User: The target is the bacterial protein ApaG, with this sequence: MINSPRVCIQVQSVYIEAQSSPDDERYVFAYTVTIRNLGRAPVQLLGRYWLITNGHGRETEVQGEGVVGVQPRIAPGEEYQYTSGAVIETPLGTMQGHYEMIDENGDAFTIDIPVFRLAVPTLIH

The starting binder is a nanobody, numbered sequentially along its chain: QLQLVESGGGLVQAGGSMRLSCAASRNTFLAEVGWHRQAPGKQRELVAKIILTLPSYADSVKGRFTISRDNTKNTVYLQMNSLKVEDTAVYYCAARSLLTDDLYWGQGTQVTVSS

Here is the predicted structure of the unmutated complex.
């Protein structure tokens, strides 16, 4: 039985009030991604694709090499974690996408990033 | 352009304390700020970093060094206690902007620990 590369993606997001300006329709979020290699061989992240959808349904695409300036190689049983940011025009939106990866044999594969919410928390005061 | 300015370095006796500061020249939210050091003839190594509010440390400094940030001053600090001669190095501040992922380096500040 041949095992496919197994990579697990977890994302947490947080609203960054200090960098946001609701009066200017500017809502800044930080998102922290954890990429865990559950397989038996190393993998390397080569690129990323993001689809960002704001509360009005406007979509923005982001595509590029690496993440945070690197193409991390992730050993079996290890993880890579990074934080980056997104700006949307509404207090609510979503992000989703995929990573472009390469296995130990040089064969490319993609890993989906499940959709997650960007949301300004409710404040009482 | 964003610039990082380190301060607080100098000469200190072994067992002493010193606090380094890294100030950003612009009001930019820095998602990740780290202190690296390079001793003569050695490779640059990460000493401590803070991602948002979560600090982490190299094993060689854990329990002796504390990284903290003051967002109102756009400044990150490295408190270094119980200093050892092997902590002697040029200390560099490095930071990554949240929105652009650009990596910035300071010019470095010398820390010399004498026995």
């Amino acid at each position: 039985m041949i095992n496919s590369p197994r990579v697990c993606i977890q994302v947490q997001s947080v609203y960054i009030e200090a960098q946001s300006s609701p009066d200017d329709e500017r809502y800044v979020f930080a998102y922290t991604v954890t990429i865990r290699n559950l397989g038996r061989a190393p993998v390397q992240l080569l690129g990323r694709y993001w689809l960002i959808t704001n509360g009005h349904g406007r979509e923005t695409e982001v595509q590029g090499e690496g993440v945070v300036g690197v193409q991390p190689r992730i050993a079996p049983g290890e993880e890579y974690q990074y934080t980056s940011g997104a700006v949307i025009e509404t207090p609510l939106g979503t992000m989703q996408g995929h990573y472009e990866m390469i296995d130990e044999n040089g064969d490319a594969f993609t890993i989906d990033i499940p959709v997650f919410r960007l949301a300004v928390p409710t404040l009482i005061h | 352009q964003l610039q990082l300015v380190e301060s607080g370095g100098g000469l200190v006796q072994a067992g002493g304390s010193m606090r380094l500061s890294c100030a950003a020249s612009r009001n930019t939210f820095l998602a990740e700020v780290g202190w690296h050091r390079q001793a003569p003839g050695k490779q640059r190594e990460l000493v401590a970093k803070i991602i948002l509010t979560l600090p982490s440390y190299a094993d060689s400094v854990k329990g002796r060094f504390t990284i903290s940030r003051d967002n109102t001053k756009n400044t990150v600090y490295l408190q270094m206690n119980s200093l050892k001669v092997e902590d002697t190095a040029v200390y560099y501040c490095a930071a990554r902007s949240l929105l652009t992922d650009d990596l910035y380096w300071g010019q470095g500040t010398q820390v010399t620990v004498s026995s």

Where does it sit?

Expert: Mostly against ApaG's β-strands. All structures and binding effects here are computed, not measured.

In the binder's CDR3 loop, Leu98 rests on target Ala30, Ser84 and Gly85, and Leu99 covers target Gly85, Ala86 and Val87. Binder Arg96 and Asp101 add hydrogen bonds nearby. From CDR2, Leu52 meets target Ala30 and Thr83, while Phe29 of CDR1 lies against target Ile16 and Gln19.

User: Taking this binder as the working design, is mutating it with Arg96→Ser a downgrade?

Expert: Yes, a predicted downgrade. The arginine leans on target Val68 and hydrogen-bonds to the backbone of target Thr83. The variant cannot be placed reliably, but serine is probably too short to do either job.

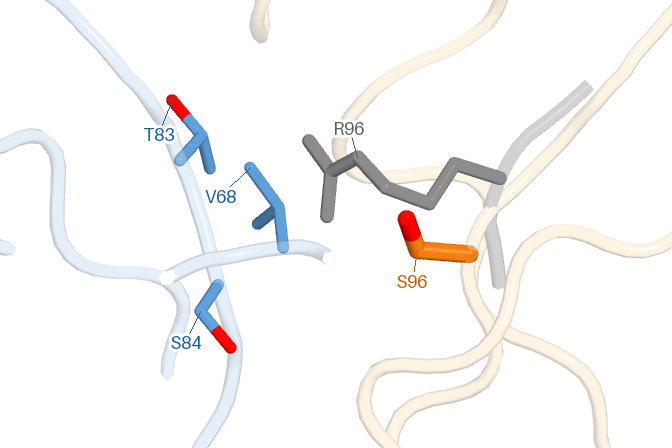
Arg96→Ser near target Val68, Thr83 and Ser84, with the old side chain gray, the new one orange and target residues blue. Throughout, dashed lines are the polar contacts of just the one model drawn; the text counts only contacts that most of the models share.

User: How do Phe29→Tyr, Leu98→Asn and Asp101→Phe together affect the favorability of binding?

Expert: It is predicted to fall. No dependable pose emerges. Asparagine puts a polar group where leucine covered the target strands, and phenylalanine cannot make aspartate's hydrogen bond to target Ser84, but the individual effects cannot be separated.

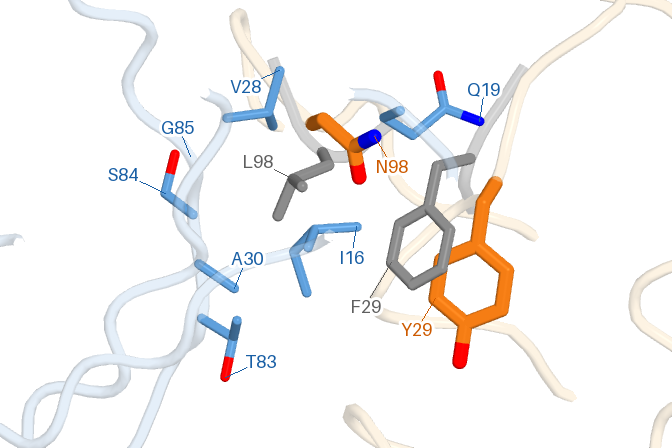
Leu98→Asn and Phe29→Tyr laid onto the earlier pose, near target Ile16, Gln19, Ala30 and Ser84.

User: Which way does binding move with Leu99→Asn?

Expert: Downward, in the prediction. Leucine lay across target Gly85, Ala86 and Val87, none of which has a polar side chain. The new arrangement is uncertain, but an amide would probably gain little for shedding its water there.

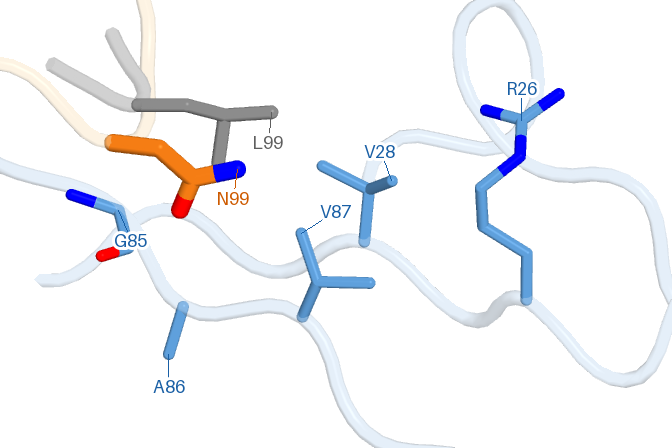
Leu99→Asn beside target Gly85, Ala86 and Val87.

User: Should Leu99→Asp count as a downgrade?

Expert: Yes, it is expected to bind less well. Its placement is also unclear. Burying a charge on that same nonpolar patch is likely to be costly.

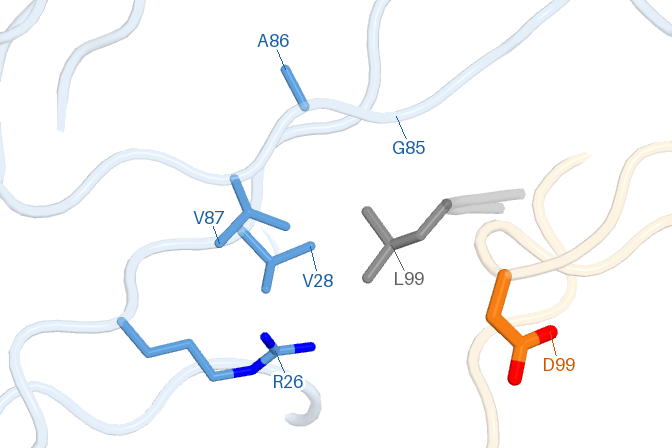
Leu99→Asp with target Arg26, Ala86 and Val87.

User: What do Phe29→Tyr, Leu98→Phe and Asp101→Ser do to the favorability of binding?

Expert: They lower it, as modelled. A rigid ring may fit poorly where leucine lay close to target Gly85. With three mutations and no trustworthy pose, that remains a guess.

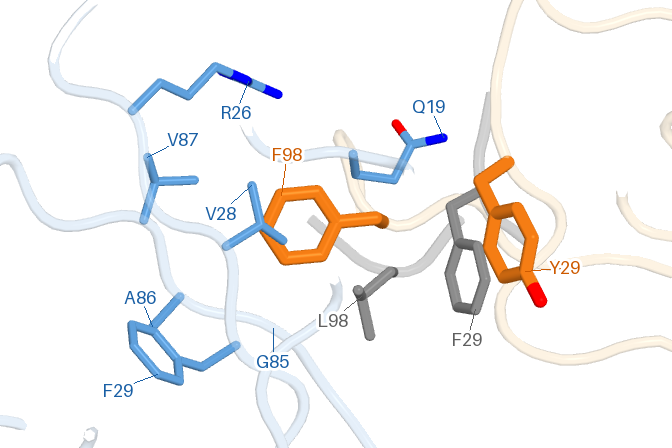
Leu98→Phe and Phe29→Tyr overlaid on the earlier pose, near target Gln19, Val28 and Gly85.

User: Where does Phe29→Asn alone take binding?

Expert: Down, by the prediction. The ring touched target Ile16 and Gln19, and the asparagine has no settled position. It may replace that contact poorly, though this does not show that a ring is required.

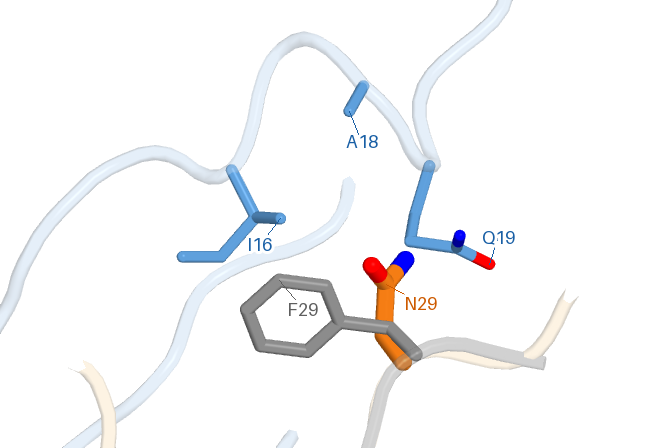
Phe29→Asn on the earlier pose, beside target Ile16, Ala18 and Gln19.

User: Is the combination of Phe29→Arg, Leu52→Asn and Leu99→Lys a step down?

Expert: Yes, predicted binding weakens. Three hydrophobic contact residues become polar or charged, and the pose is unresolved. Lysine facing target Val87 would fit the earlier losses at binder position 99, but any of the three could contribute.

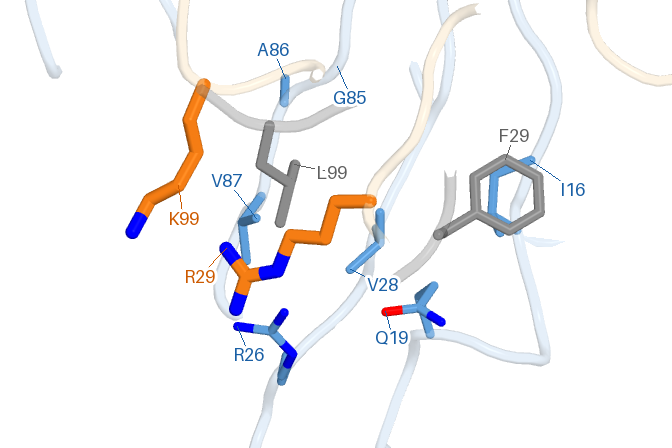
Leu99→Lys and Phe29→Arg on the earlier pose, near target Ile16, Gln19 and Val87.

User: How does favorability respond to Phe29→Trp, Leu98→Glu and Asp101→Ser?

Expert: It drops in the calculation. Glutamate brings a charge to leucine's place by target Ala30, a plausible penalty. Without a reliable structure or separate variants, the larger ring and the lost aspartate remain suspects too.

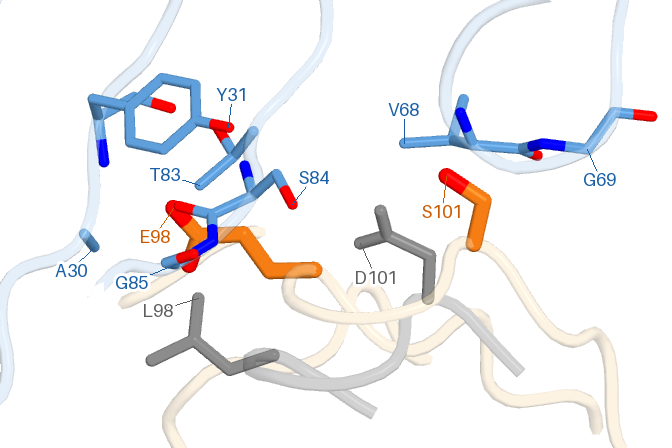
Leu98→Glu and Asp101→Ser on the earlier pose, near target Ala30, Val68 and Ser84.

User: In which direction does Leu98→Gln alone move binding?

Expert: Downward, as computed. Besides its side-chain contacts, leucine makes a backbone-to-backbone hydrogen bond with target Gly85. Glutamine has the same backbone atoms, yet cannot be positioned with confidence. Leucine's nonpolar fit may help hold that backbone in place.

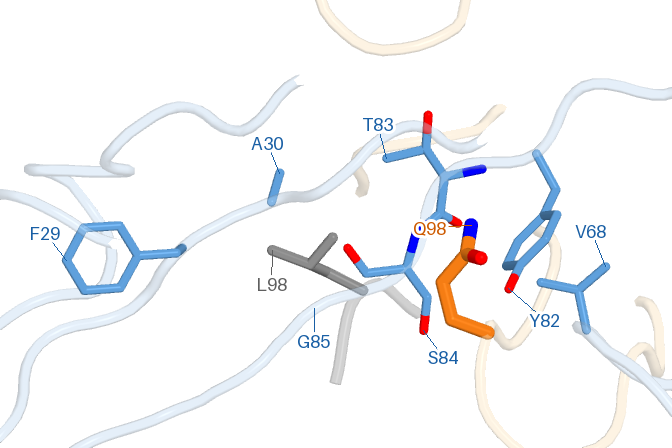
Leu98→Gln on the earlier pose, by target Ala30, Ser84 and Gly85.

User: Would Ile51→Val be a downgrade?

Expert: No, a predicted upgrade, and it enters the working design. Valine keeps the branched, nonpolar character with one carbon fewer. Both residues only graze target Thr83 from CDR2, so the contacts do not explain the gain.

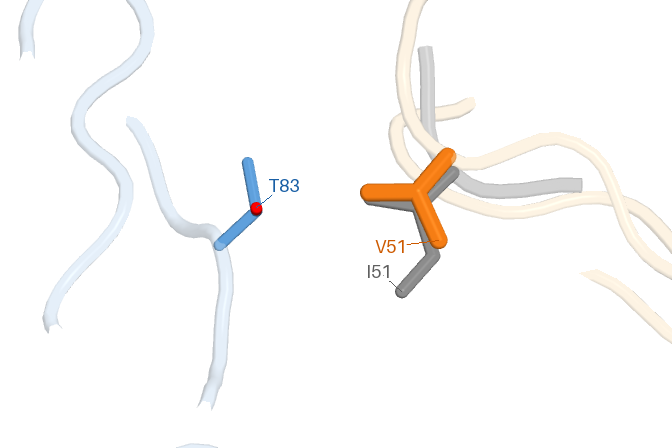
Ile51→Val next to target Thr83.

User: How does Leu54→Ser affect the favorability of binding?

Expert: It is predicted to rise, so Ser54 is carried forward with Val51. Neither side chain at this CDR2 position keeps hold of the target. Serine might suit an exposed loop better, but the contacts offer no explanation.

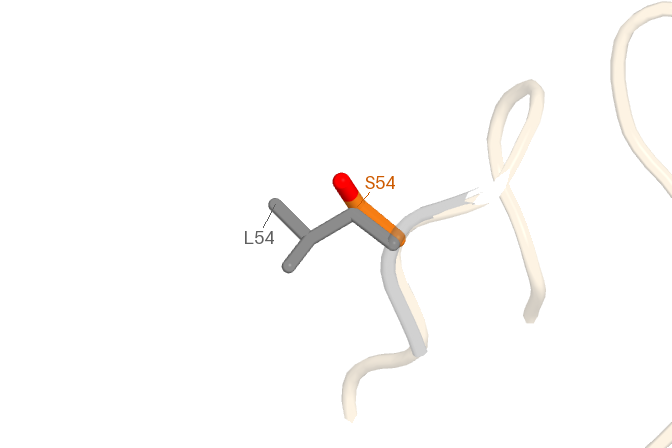
Leu54→Ser, with no target residue close enough to draw.

User: Which way does binding go with Leu52→His, Leu98→Arg and Leu99→Trp?

Expert: Sharply downward, in the prediction. These leucines covered target Ala30 and the stretch from Thr83 to Val87, and no convincing pose survives. Added bulk and polarity probably suit that surface badly, though no single mutation can be blamed.

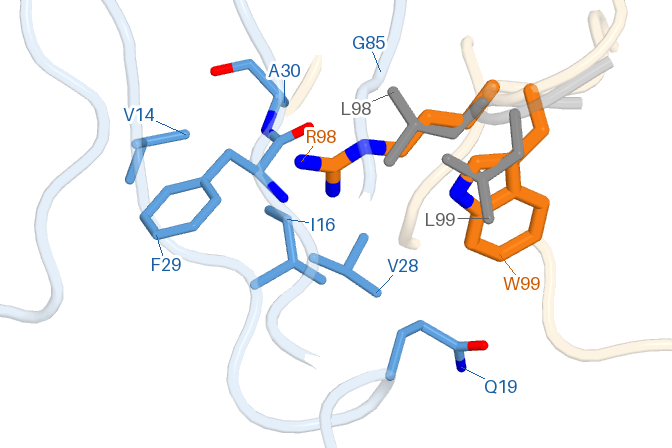
Leu99→Trp and Leu98→Arg on the earlier pose, near target Val28, Ala30 and Gly85.

User: Is Arg96→Val a downgrade from the working design?

Expert: Yes, a large one, as modelled. In this design, arginine both lies against target Val68 and hydrogen-bonds to its backbone. Valine's placement is uncertain, but it lacks the reach and the side-chain donors, so nonpolar character alone seems insufficient.

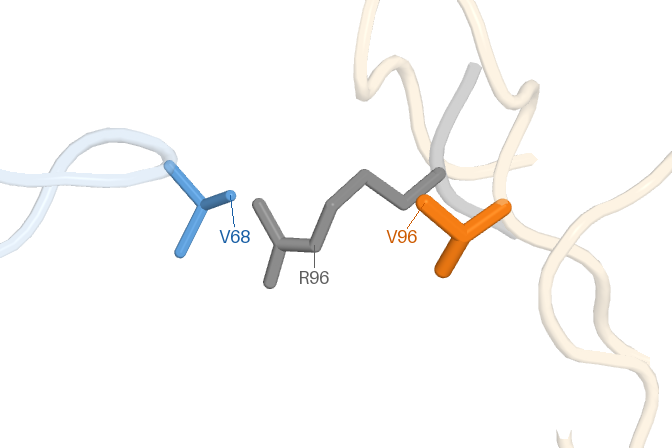
Arg96→Val beside target Val68.

User: What happens to favorability with Ala31→Asn?

Expert: It is expected to decline. This CDR1 alanine brushes target Thr83, while asparagine brushes both Thr83 and Ser84. Such faint contacts do not clearly account for the loss.

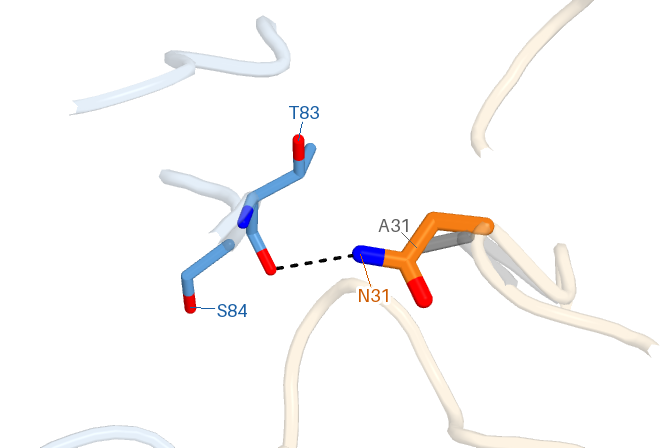
Ala31→Asn near target Thr83 and Ser84.

User: Where does binding go with Arg96→Gly?

Expert: Far down, by the prediction. Glycine leaves no side chain to reach target Val68, and the pose becomes unreliable. Serine, valine and glycine all lose here, which suggests that arginine's length and hydrogen bonding matter.

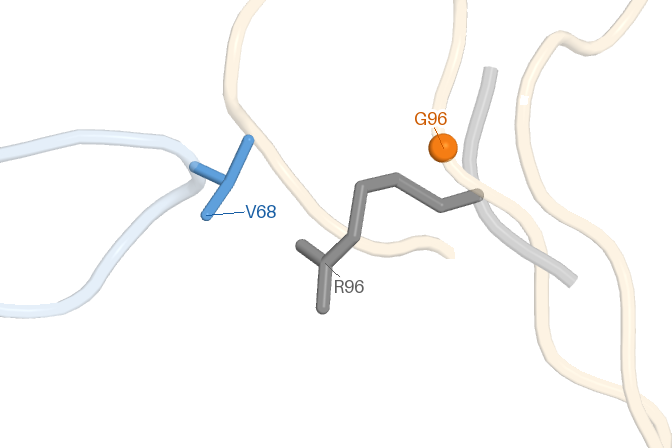
Arg96→Gly beside target Val68.

User: Should Phe29→Thr be considered a downgrade?

Expert: No, essentially a lateral move in predicted binding, and the working design stays as it is. Threonine gives up target Ile16 but stays against target Gln19 and adds a hydrogen bond to it. Binder Ala31 also settles onto target Thr83. These gains may offset the missing ring in a way that asparagine apparently does not.

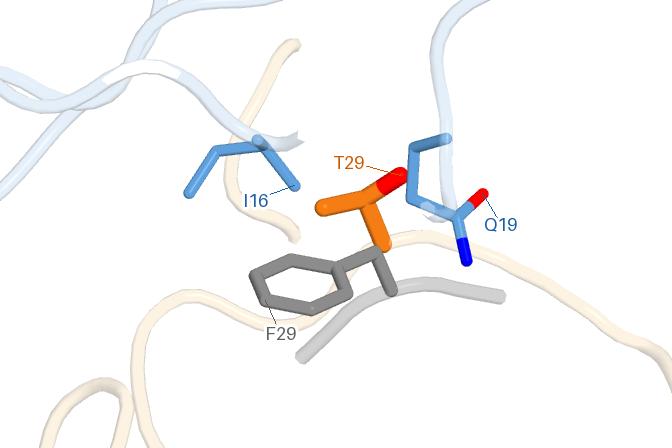
Phe29→Thr with target Ile16 and Gln19.

User: How is favorability affected by Thr28→Ile, Phe29→Gly and Leu103→Val?

Expert: It goes up in the prediction, and all three join the working design. Binder positions 28 and 103 make no lasting target contact before or after, and Gly29 only skims target Gln19. Its CDR1 neighbors take over: Leu30 now rests on target Ile16 and Gln19, and Asn27 hydrogen-bonds to that glutamine.

In exchange, binder Leu52 loses its packing on target Thr83, as does Leu98 on target Ala30 and Gly85. Glycine's flexibility may let CDR1 rearrange, but the gain belongs to the three mutations together.

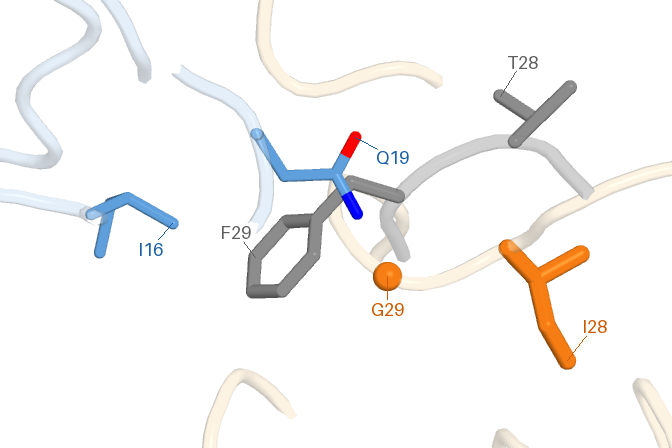
Phe29→Gly and Thr28→Ile near target Ile16 and Gln19.

User: Which direction does binding take with Leu30→Val?

Expert: Downward, as computed. Leucine spans target Ile16, Gln19 and Val28, whereas valine reaches only Gln19. The hydrogen bond from binder Asn27 also disappears. Valine seems too short to cover the hydrophobic part of this patch.

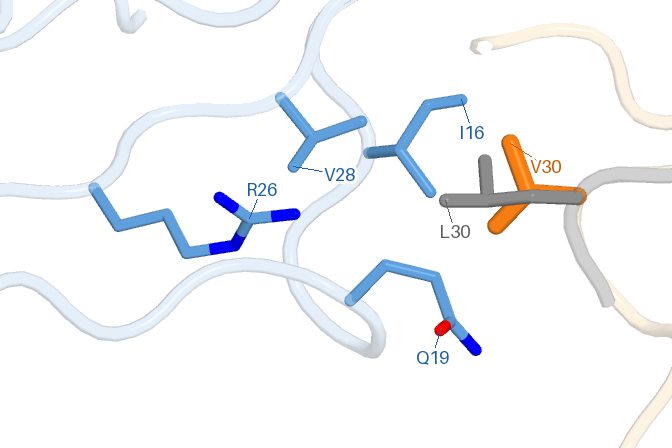
Leu30→Val with target Ile16, Gln19 and Val28.

User: Is Asp101→Gly a downgrade?

Expert: Yes, binding is predicted to weaken. In the working design, aspartate only lightly contacts target Arg48, Val68 and Ser84, and glycine keeps no stable contact. A lost attraction to Arg48 or a floppier CDR3 could be responsible, but the contacts are too slight to decide.

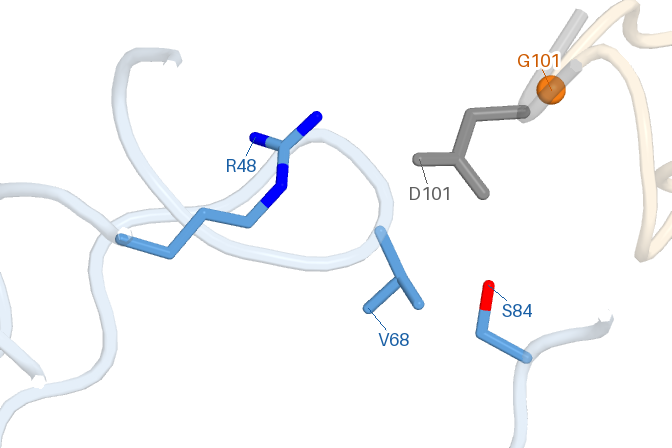
Asp101→Gly near target Arg48, Val68 and Ser84.

User: Which design ranks best overall?

Expert: The one carrying Thr28→Ile, Phe29→Gly, Ile51→Val, Leu54→Ser and Leu103→Val. It is predicted to bind far better than the start, with a confidently modelled interface.

Its sequence is: QLQLVESGGGLVQAGGSMRLSCAASRNIGLAEVGWHRQAPGKQRELVAKIVLTSPSYADSVKGRFTISRDNTKNTVYLQMNSLKVEDTAVYYCAARSLLTDDVYWGQGTQVTVSS

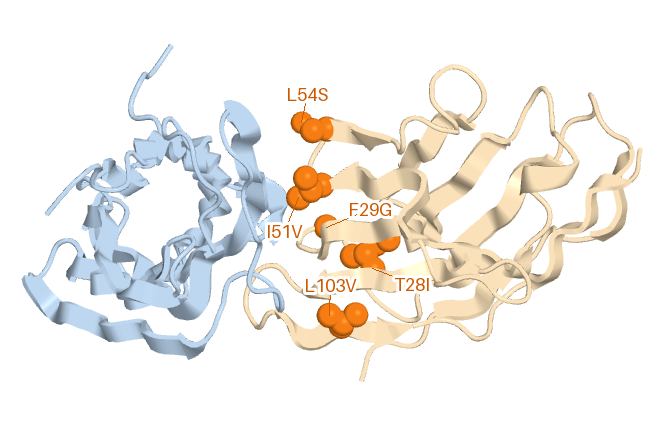
The whole final complex, with the target pale blue, the binder pale orange and side chains that differ from the start as orange spheres.

User: What does this target want from a binder?

Expert: The predictions favor a CDR3 with leucines at 98 and 99. Leu98 lies on target Thr83 and Ser84 and hydrogen-bonds through its backbone to Ser84 and Gly85, while Leu99 covers target Gly85 through Val87. They also favor a long hydrogen-bond donor at binder position 96, where arginine reaches target Val68 and the Thr83 backbone.

In CDR1, the favored arrangement has Leu30 across target Ile16, Gln19 and Val28, with binder Asn27 bonding to that glutamine and no need for a ring at 29. In CDR2, it puts nonpolar Val51 and Leu52 against target Thr83 and Ala30 respectively, with serine at binder position 54, away from the interface.

The predictions argue against polar or charged residues at binder positions 98 and 99, shorter side chains at 96 or 30, asparagine at 31 and glycine at 101.